# Side-chain swaps in a nanobody modelled against a DUF4873 domain-containing protein

The target was a DUF4873 domain-containing protein from Actinomycetes.

Target sequence: MSDHEPAHDHDDDAGGYTGPATITVGGRRPVEANVQLIGHFDPIAGRYQWQGRIRGLKAVSDPADPPVAEGTEVRISTPHGAGEGTLSAEDAFGGHVVRGVSAPPFAQLPDDVDR

Starting nanobody, numbered sequentially along the chain: EVQLVESGGGLVQPGGSLRLSCAASGGTSFLNIRGWFRQAPGKEREFVAAIDRDEDETAYADSVKGRFTISADNSKNTAYLQMNSLKPEDTAVYYCAKIGLFGPDDWGQGTLVTVSS

In silico complex, binder last:
Amino acid sequence: MSDHEPAHDHDDDAGGYTGPATITVGGRRPVEANVQLIGHFDPIAGRYQWQGRIRGLKAVSDPADPPVAEGTEVRISTPHGAGEGTLSAEDAFGGHVVRGVSAPPFAQLPDDVDR
Amino acid sequence: EVQLVESGGGLVQPGGSLRLSCAASGGTSFLNIRGWFRQAPGKEREFVAAIDRDEDETAYADSVKGRFTISADNSKNTAYLQMNSLKPEDTAVYYCAKIGLFGPDDWGQGTLVTVSS
Repeated sequence: MSDHEPAHDHDDDAGGYTGPATITVGGRRPVEANVQLIGHFDPIAGRYQWQGRIRGLKAVSDPADPPVAEGTEVRISTPHGAGEGTLSAEDAFGGHVVRGVSAPPFAQLPDDVDR
Repeated sequence: EVQLVESGGGLVQPGGSLRLSCAASGGTSFLNIRGWFRQAPGKEREFVAAIDRDEDETAYADSVKGRFTISADNSKNTAYLQMNSLKPEDTAVYYCAKIGLFGPDDWGQGTLVTVSS
């Protein structure tokens, strides 16, 4: 009995990822944390813009690592891809905002405007 | 746009308790995070507590840890701040806020809490 996975054809819900990811802060050892990411193609800038939040990064990081400073580079790998961004300083929950600087670490689906 | 309405403020003696409510309506948000901030006369608005309603995570300012508890009822789109062991220095206008990726971006009008000895 095969499982059925419906095809993804929805355009306005595309361009995000929520779930586990591999997080590499600068040159540090990769760690696993949950992320919530969202993005969209910006037709004025001509590129995909994405951002989101990494939860619980400090808790999974090496205690000997220095605190993450505002603007620190990060690589995020999800099951759907990898991307690079910059991190905020730690928020009140011990998490960080990420601002994407590369293609997103999730499926890069065009907006419906091309169709 | 999210509209936020605080309630539950009032006058209470030191050592007393109050429960603040923050009901939200309208709008959509990427993050489901609600926060409480407070501002005493002549002082800057300061963080009190926040809850990530999707992950049931909470955070508190050091000055209120152990005395205040934030919670949420997602079915009512409402966050609560239980304030126990109140002190005169807790006197302030308390604001509810929706916390977005880049900080608080929607605010209520505030509710006054006065702790008077």

All structures and outcomes below were computed predictions, and none was tested experimentally.

## 1. Positions 30 and 102

The first variant changed the binder's phenylalanine 30 to glycine and phenylalanine 102 to aspartate, and predicted affinity was much lower. In the parent sequence, Phe30 in CDR1 lay across target Gln36, Leu37 and Ile38, its backbone hydrogen-bonded to Gln36. Phe102 in CDR3 rested against target Val97 and Arg99. The variant could not be placed reliably, perhaps because both rings had gone.

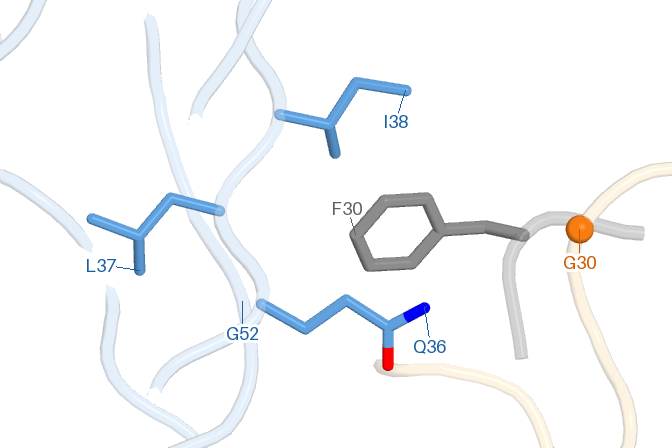
Phenylalanine 30 to glycine, with the old side chain in gray, the new residue in orange, and target Gln36, Leu37, Ile38 and Gly52 in blue. Throughout, dashed lines are the polar contacts of just the one model drawn; the text goes by what most predictions agree on, which may be fewer bonds.

## 2. Positions 59 and 102

Swapping alanine 59 to methionine and phenylalanine 102 to tryptophan also gave far lower predicted affinity. Binder Ala59 in CDR2 had sat against the target loop residues Ala92 and Phe93. No dependable pose emerged, and either larger side chain may have crowded its site.

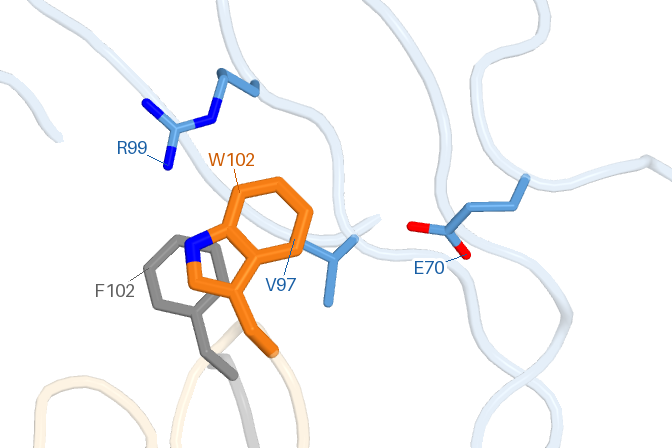
Phenylalanine 102 to tryptophan beside target Glu70, Val97 and Arg99.

## 3. Positions 34 and 55

With arginine 34 to methionine and glutamate 55 to tryptophan, predicted affinity was higher. Binder position 34 in CDR1 made no lasting contact in either form. In CDR2, Glu55 had touched target Arg55, whereas Trp55 reached Asn34 as well, plausibly because a broad ring can lie along polar side chains.

Binder Glu57 gained a salt bridge to target Arg55, although binder Phe30 lost its hydrogen bond and Leu31 loosened from target Arg53. Neither swap could be credited alone, and both entered the new parent sequence.

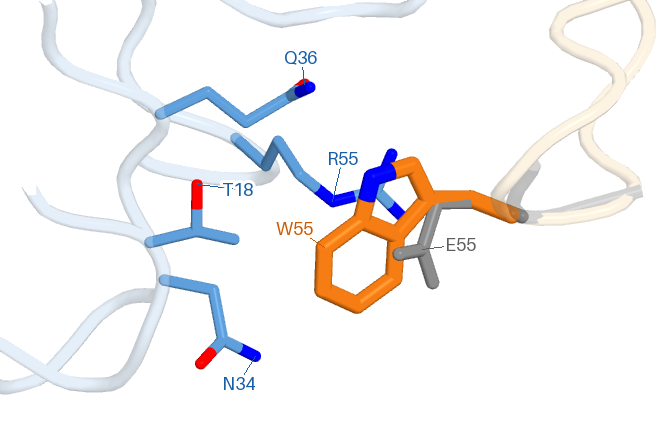
Glutamate 55 to tryptophan near target Thr18, Asn34, Gln36 and Arg55, with the old binder laid onto the new pose.

## 4. Positions 52 and 102

Aspartate 52 to glycine, combined with phenylalanine 102 to leucine, left predicted affinity far lower. Binder Asp52 in CDR2 had formed salt bridges with target Arg53 and Arg55 and touched Phe93. The variant's placement was uncertain, which could reflect the missing charge, the missing ring, or both.

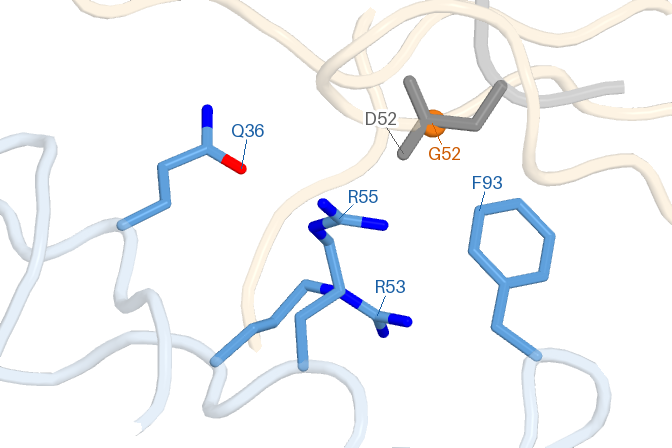
Aspartate 52 to glycine among target Gln36, Arg53, Arg55 and Phe93.

## 5. Positions 31 and 102

After leucine 31 to glutamate and phenylalanine 102 to tyrosine, predicted affinity was essentially unchanged. Binder Leu31 in CDR1 had only grazed target Gln36 and Arg53, while Glu31 formed salt bridges with Arg53 and Arg55. Binder Tyr102 kept target Arg99 but lost Val97.

The binder's Asp52 also gave up its bridge to target Arg53, and its framework residue Phe47 parted from target Ala92. Gains and losses may have cancelled, and the parent sequence was retained.

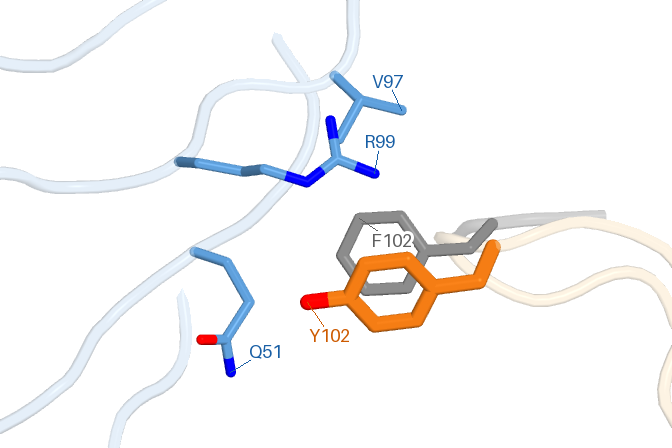
Phenylalanine 102 to tyrosine beside target Gln51, Val97 and Arg99.

## 6. Positions 30 and 31

This variant carried phenylalanine 30 to tyrosine and leucine 31 to phenylalanine, and had lower predicted affinity. Binder Tyr30 kept only target Ile38, while Phe31 spread over target Gln36, Ile38 and Arg53. Binder Ile33 and Trp55 also reached target Arg53, and Trp55 met Val35. These additions apparently did not make up for the reduced contact at position 30.

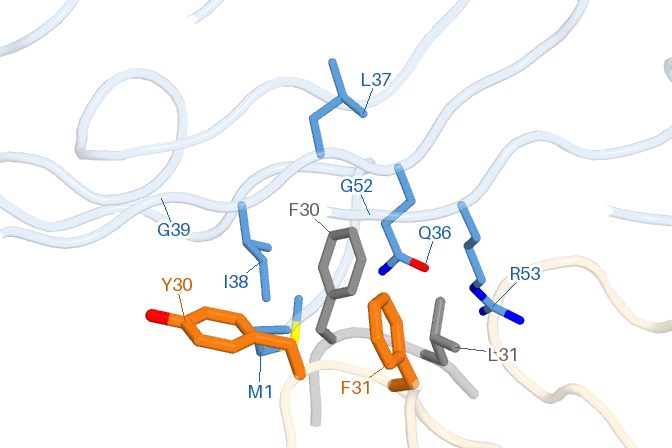
Phenylalanine 30 to tyrosine and leucine 31 to phenylalanine near target Gln36, Leu37, Ile38 and Arg53.

## 7. Positions 58 and 102

When the binder took threonine 58 to proline and phenylalanine 102 to proline, predicted affinity was much lower. Position 58 in CDR2 merely brushed target Phe93 before and after, but Pro102 no longer held Val97 or Arg99. New contacts from binder Phe30 to target Gly52 and binder Leu31 to target Arg53 did not compensate. The lost ring was a likely cause, though either proline could have strained the backbone.

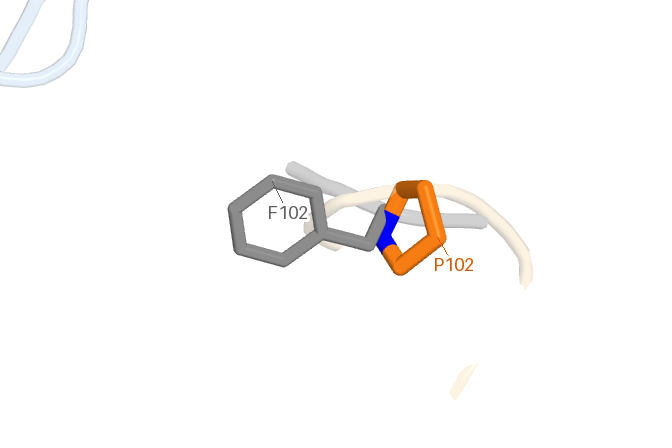
Phenylalanine 102 to proline, with the old binder laid onto the new pose and no target residue close enough to draw.

## 8. Positions 31 and 53

Leucine 31 to glutamate, paired with arginine 53 to methionine, produced higher predicted affinity. Binder Glu31 again replaced a glancing contact with salt bridges to target Arg53 and Arg55, and binder Asp52 again lost its bridge to target Arg53. Binder Phe30 regained its hydrogen bond to target Gln36, and binder Trp55 reached target Thr18.

The binder's own residue 53, in CDR2, had no consistent contact either way, but removing its positive charge may have eased the approach to the target's arginines. Since Glu31 had brought no net gain alongside Tyr102, the partner swap seemed to matter. Both swaps were carried into the parent sequence.

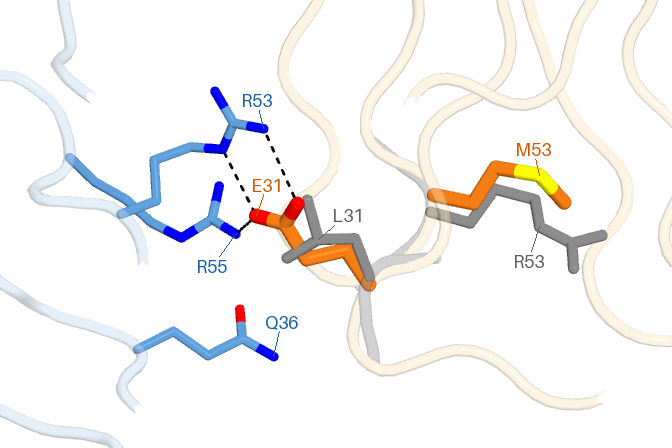
Leucine 31 to glutamate and arginine 53 to methionine, shown with target Gln36, Arg53 and Arg55.

## 9. Positions 31 and 50

Changing glutamate 31 to lysine and alanine 50 to valine made predicted affinity far lower. No reliable arrangement of the complex was found. Lysine put a positive charge where binder Glu31 had paired with target Arg53 and Arg55, so repulsion was plausible. Valine also added bulk where binder Ala50, in CDR2, had met target Phe93.

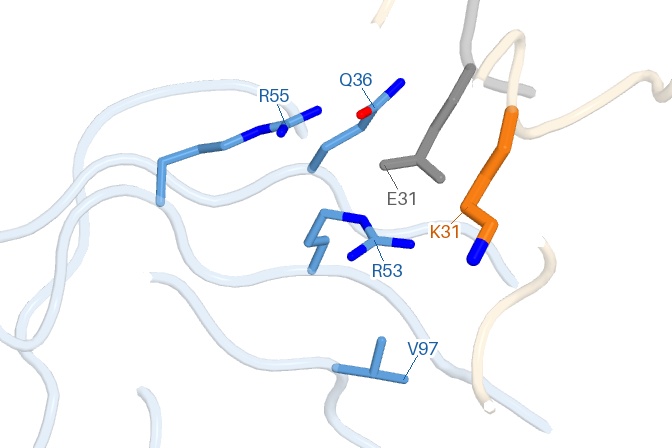
Glutamate 31 to lysine near target Gln36, Arg53, Arg55 and Val97.

## 10. Positions 52 and 102

For aspartate 52 to isoleucine with phenylalanine 102 to isoleucine, predicted affinity was sharply lower. Binder Ile52 still touched target Arg55 and Phe93 but could form no salt bridge, and Ile102 only skimmed target Arg99. Binder Trp55 lost a hydrogen bond to target Gln36 and binder Glu57 left target Phe93, although binder Glu31 added contact with target Arg53. Hydrophobic bulk seemed a poor substitute for the acid, the ring, or both.

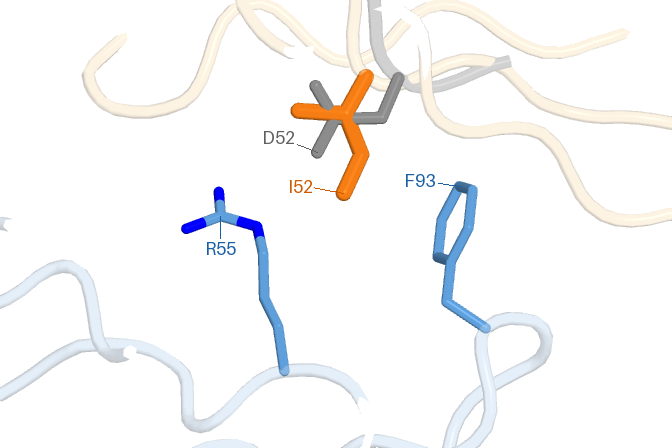
Aspartate 52 to isoleucine beside target Arg55 and Phe93.

## 11. Positions 30 and 55

A variant combining phenylalanine 30 to glycine and tryptophan 55 to glutamate had much lower predicted affinity. In the parent sequence, the two rings covered target Thr18, Asn34, Gln36 to Ile38, Gly52 and Arg55. Without them, the model settled on no trustworthy pose. The starting nanobody had docked with Glu55, so suspicion fell more on Gly30.

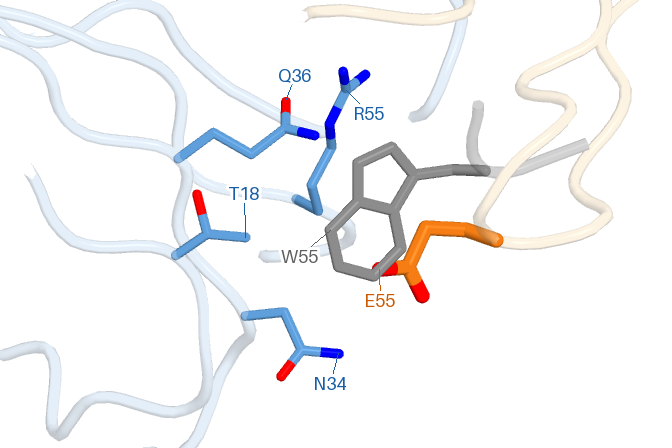
Tryptophan 55 to glutamate near target Thr18, Asn34, Gln36 and Arg55.

## 12. Positions 52 and 55

With aspartate 52 to glutamine and tryptophan 55 to glutamine, predicted affinity was lower. Binder Gln52 stayed against target Phe93 and exchanged the salt bridge to Arg55 for a hydrogen bond. Binder Gln55 scarcely reached target Arg55 and lost Thr18, Asn34 and Gln36, while binder Glu31 gained contact with target Arg53. The drop was milder than with glycine or isoleucine at 52, perhaps because a polar link survived, though those variants had also lost Phe102.

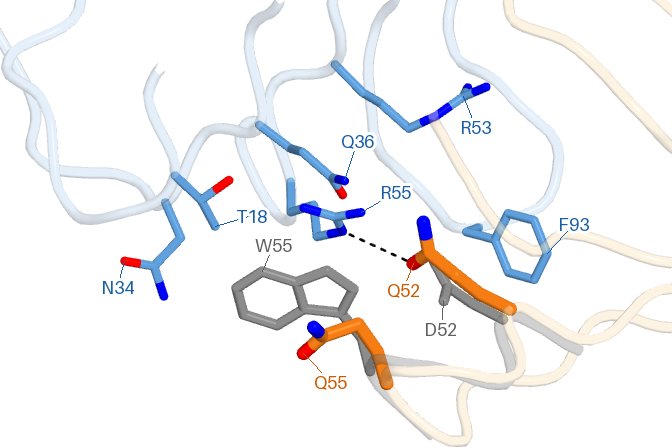
Tryptophan 55 to glutamine and aspartate 52 to glutamine with target Thr18, Asn34, Gln36, Arg53, Arg55 and Phe93.

## 13. Positions 30 and 101

Phenylalanine 30 to methionine and leucine 101 to tyrosine together gave far lower predicted affinity. Binder Met30 kept only target Ile38 and lost the backbone hydrogen bond. In CDR3, Tyr101 touched target Gln51, Gly52, Arg53 and Val97, as Leu101 had. The binder shifted, and its Trp55 came to rest against target Gln36. The contacts pointed to the missing ring at 30, but the larger Tyr101 might have caused the shift.

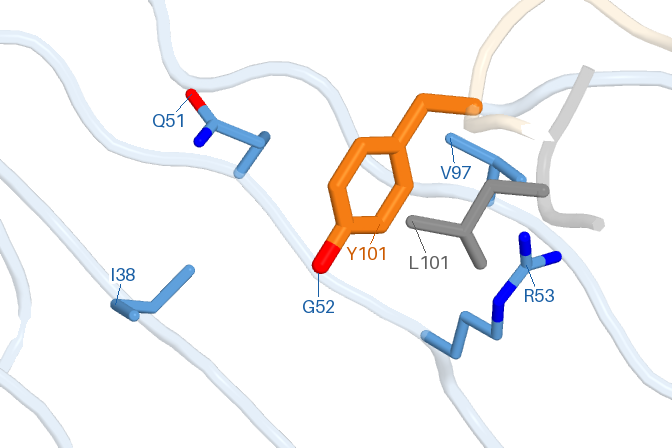
Leucine 101 to tyrosine among target Ile38, Gln51, Gly52, Arg53 and Val97.

## 14. Positions 30 and 55

Following phenylalanine 30 to isoleucine and tryptophan 55 to glutamate, predicted affinity was again much lower. As in variant 11, no credible pose was obtained. A branched hydrophobic side chain at binder position 30 apparently could not hold the target strand around Gln36, at least without Trp55.

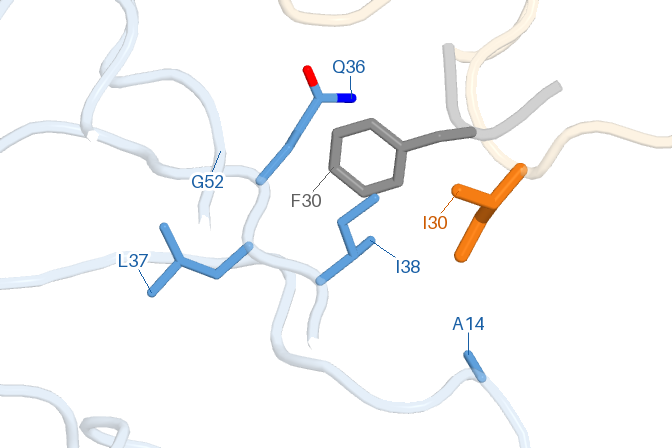
Phenylalanine 30 to isoleucine near target Gln36, Leu37, Ile38 and Gly52.

## 15. Positions 33 and 50

Swapping isoleucine 33 to threonine and alanine 50 to threonine resulted in far lower predicted affinity. Binder Ile33 in CDR1 and Ala50 had both lain against target Phe93. The new complex could not be modelled with confidence, possibly because hydroxyl groups suited that nonpolar ring poorly or because threonine crowded position 50.

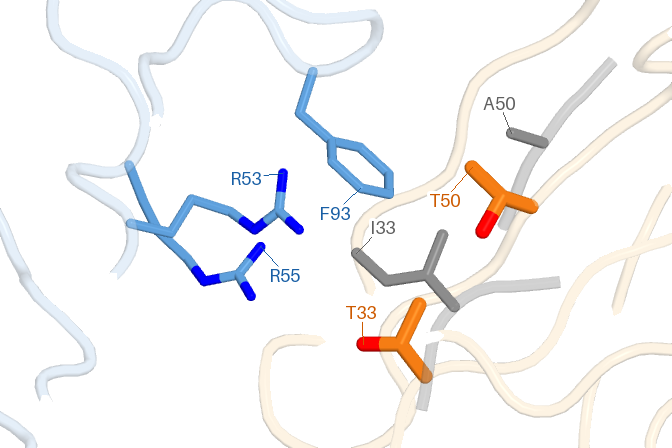
Isoleucine 33 to threonine and alanine 50 to threonine with target Arg53, Arg55 and Phe93.

## 16. Positions 30 and 102

With phenylalanine 30 to isoleucine and phenylalanine 102 to tryptophan, predicted affinity was much lower. Binder Ile30 preserved the backbone hydrogen bond to target Gln36, but its packing shrank to Ile38. Binder Trp102 still met target Val97 and Arg99. The visible loss was therefore at position 30, although Trp102 may have carried a cost that the contacts did not reveal.

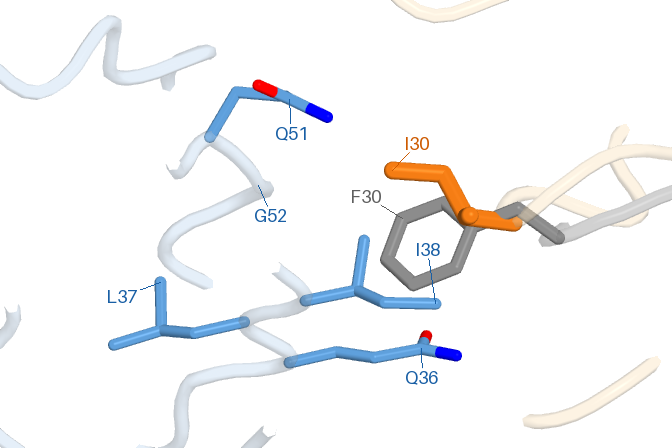
Phenylalanine 30 to isoleucine beside target Gln36, Leu37, Ile38, Gln51 and Gly52.

## The final design and the target's preferences

Variant 8 was the best overall, carrying leucine 31 to glutamate, arginine 34 to methionine, arginine 53 to methionine and glutamate 55 to tryptophan. Its predicted affinity was much higher than that of the starting nanobody, and its interface was modelled with moderate confidence.

Final sequence: EVQLVESGGGLVQPGGSLRLSCAASGGTSFENIMGWFRQAPGKEREFVAAIDMDWDETAYADSVKGRFTISADNSKNTAYLQMNSLKPEDTAVYYCAKIGLFGPDDWGQGTLVTVSS

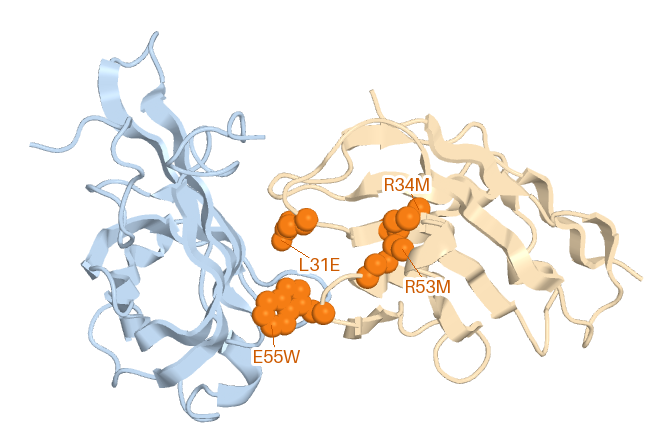
The final complex, with the target in pale blue, the binder in pale orange and the side chains that differ from the start as orange spheres.

Because every variant carried two swaps, preferences at single positions remained inferences. The predictions favored acidic side chains facing target Arg53 and Arg55, supplied by binder Glu31, Asp52 and Glu57. They also favored methionine over arginine at binder positions 34 and 53, outside the direct contacts.

Around this charged patch, the predictions favored broad packing: binder Phe30 across target Gln36 to Ile38 and Gly52, binder Trp55 over target Thr18, Asn34 and Arg55, and binder Leu101 and Phe102 on the strands bearing target Gln51 to Arg53, Val97 and Arg99. Target Phe93 was best served by the compact nonpolar side chains of binder Ile33, Ala50 and Ala59.

The changes to avoid, on these predictions, were any replacement of binder Phe30, a positive charge at 31, loss of the acid at 52 or the ring at 55, polar groups at 33 and 50, and extra bulk at 50, 59 or 101. At binder position 102, tyrosine was the only replacement seen in a variant that kept its predicted affinity.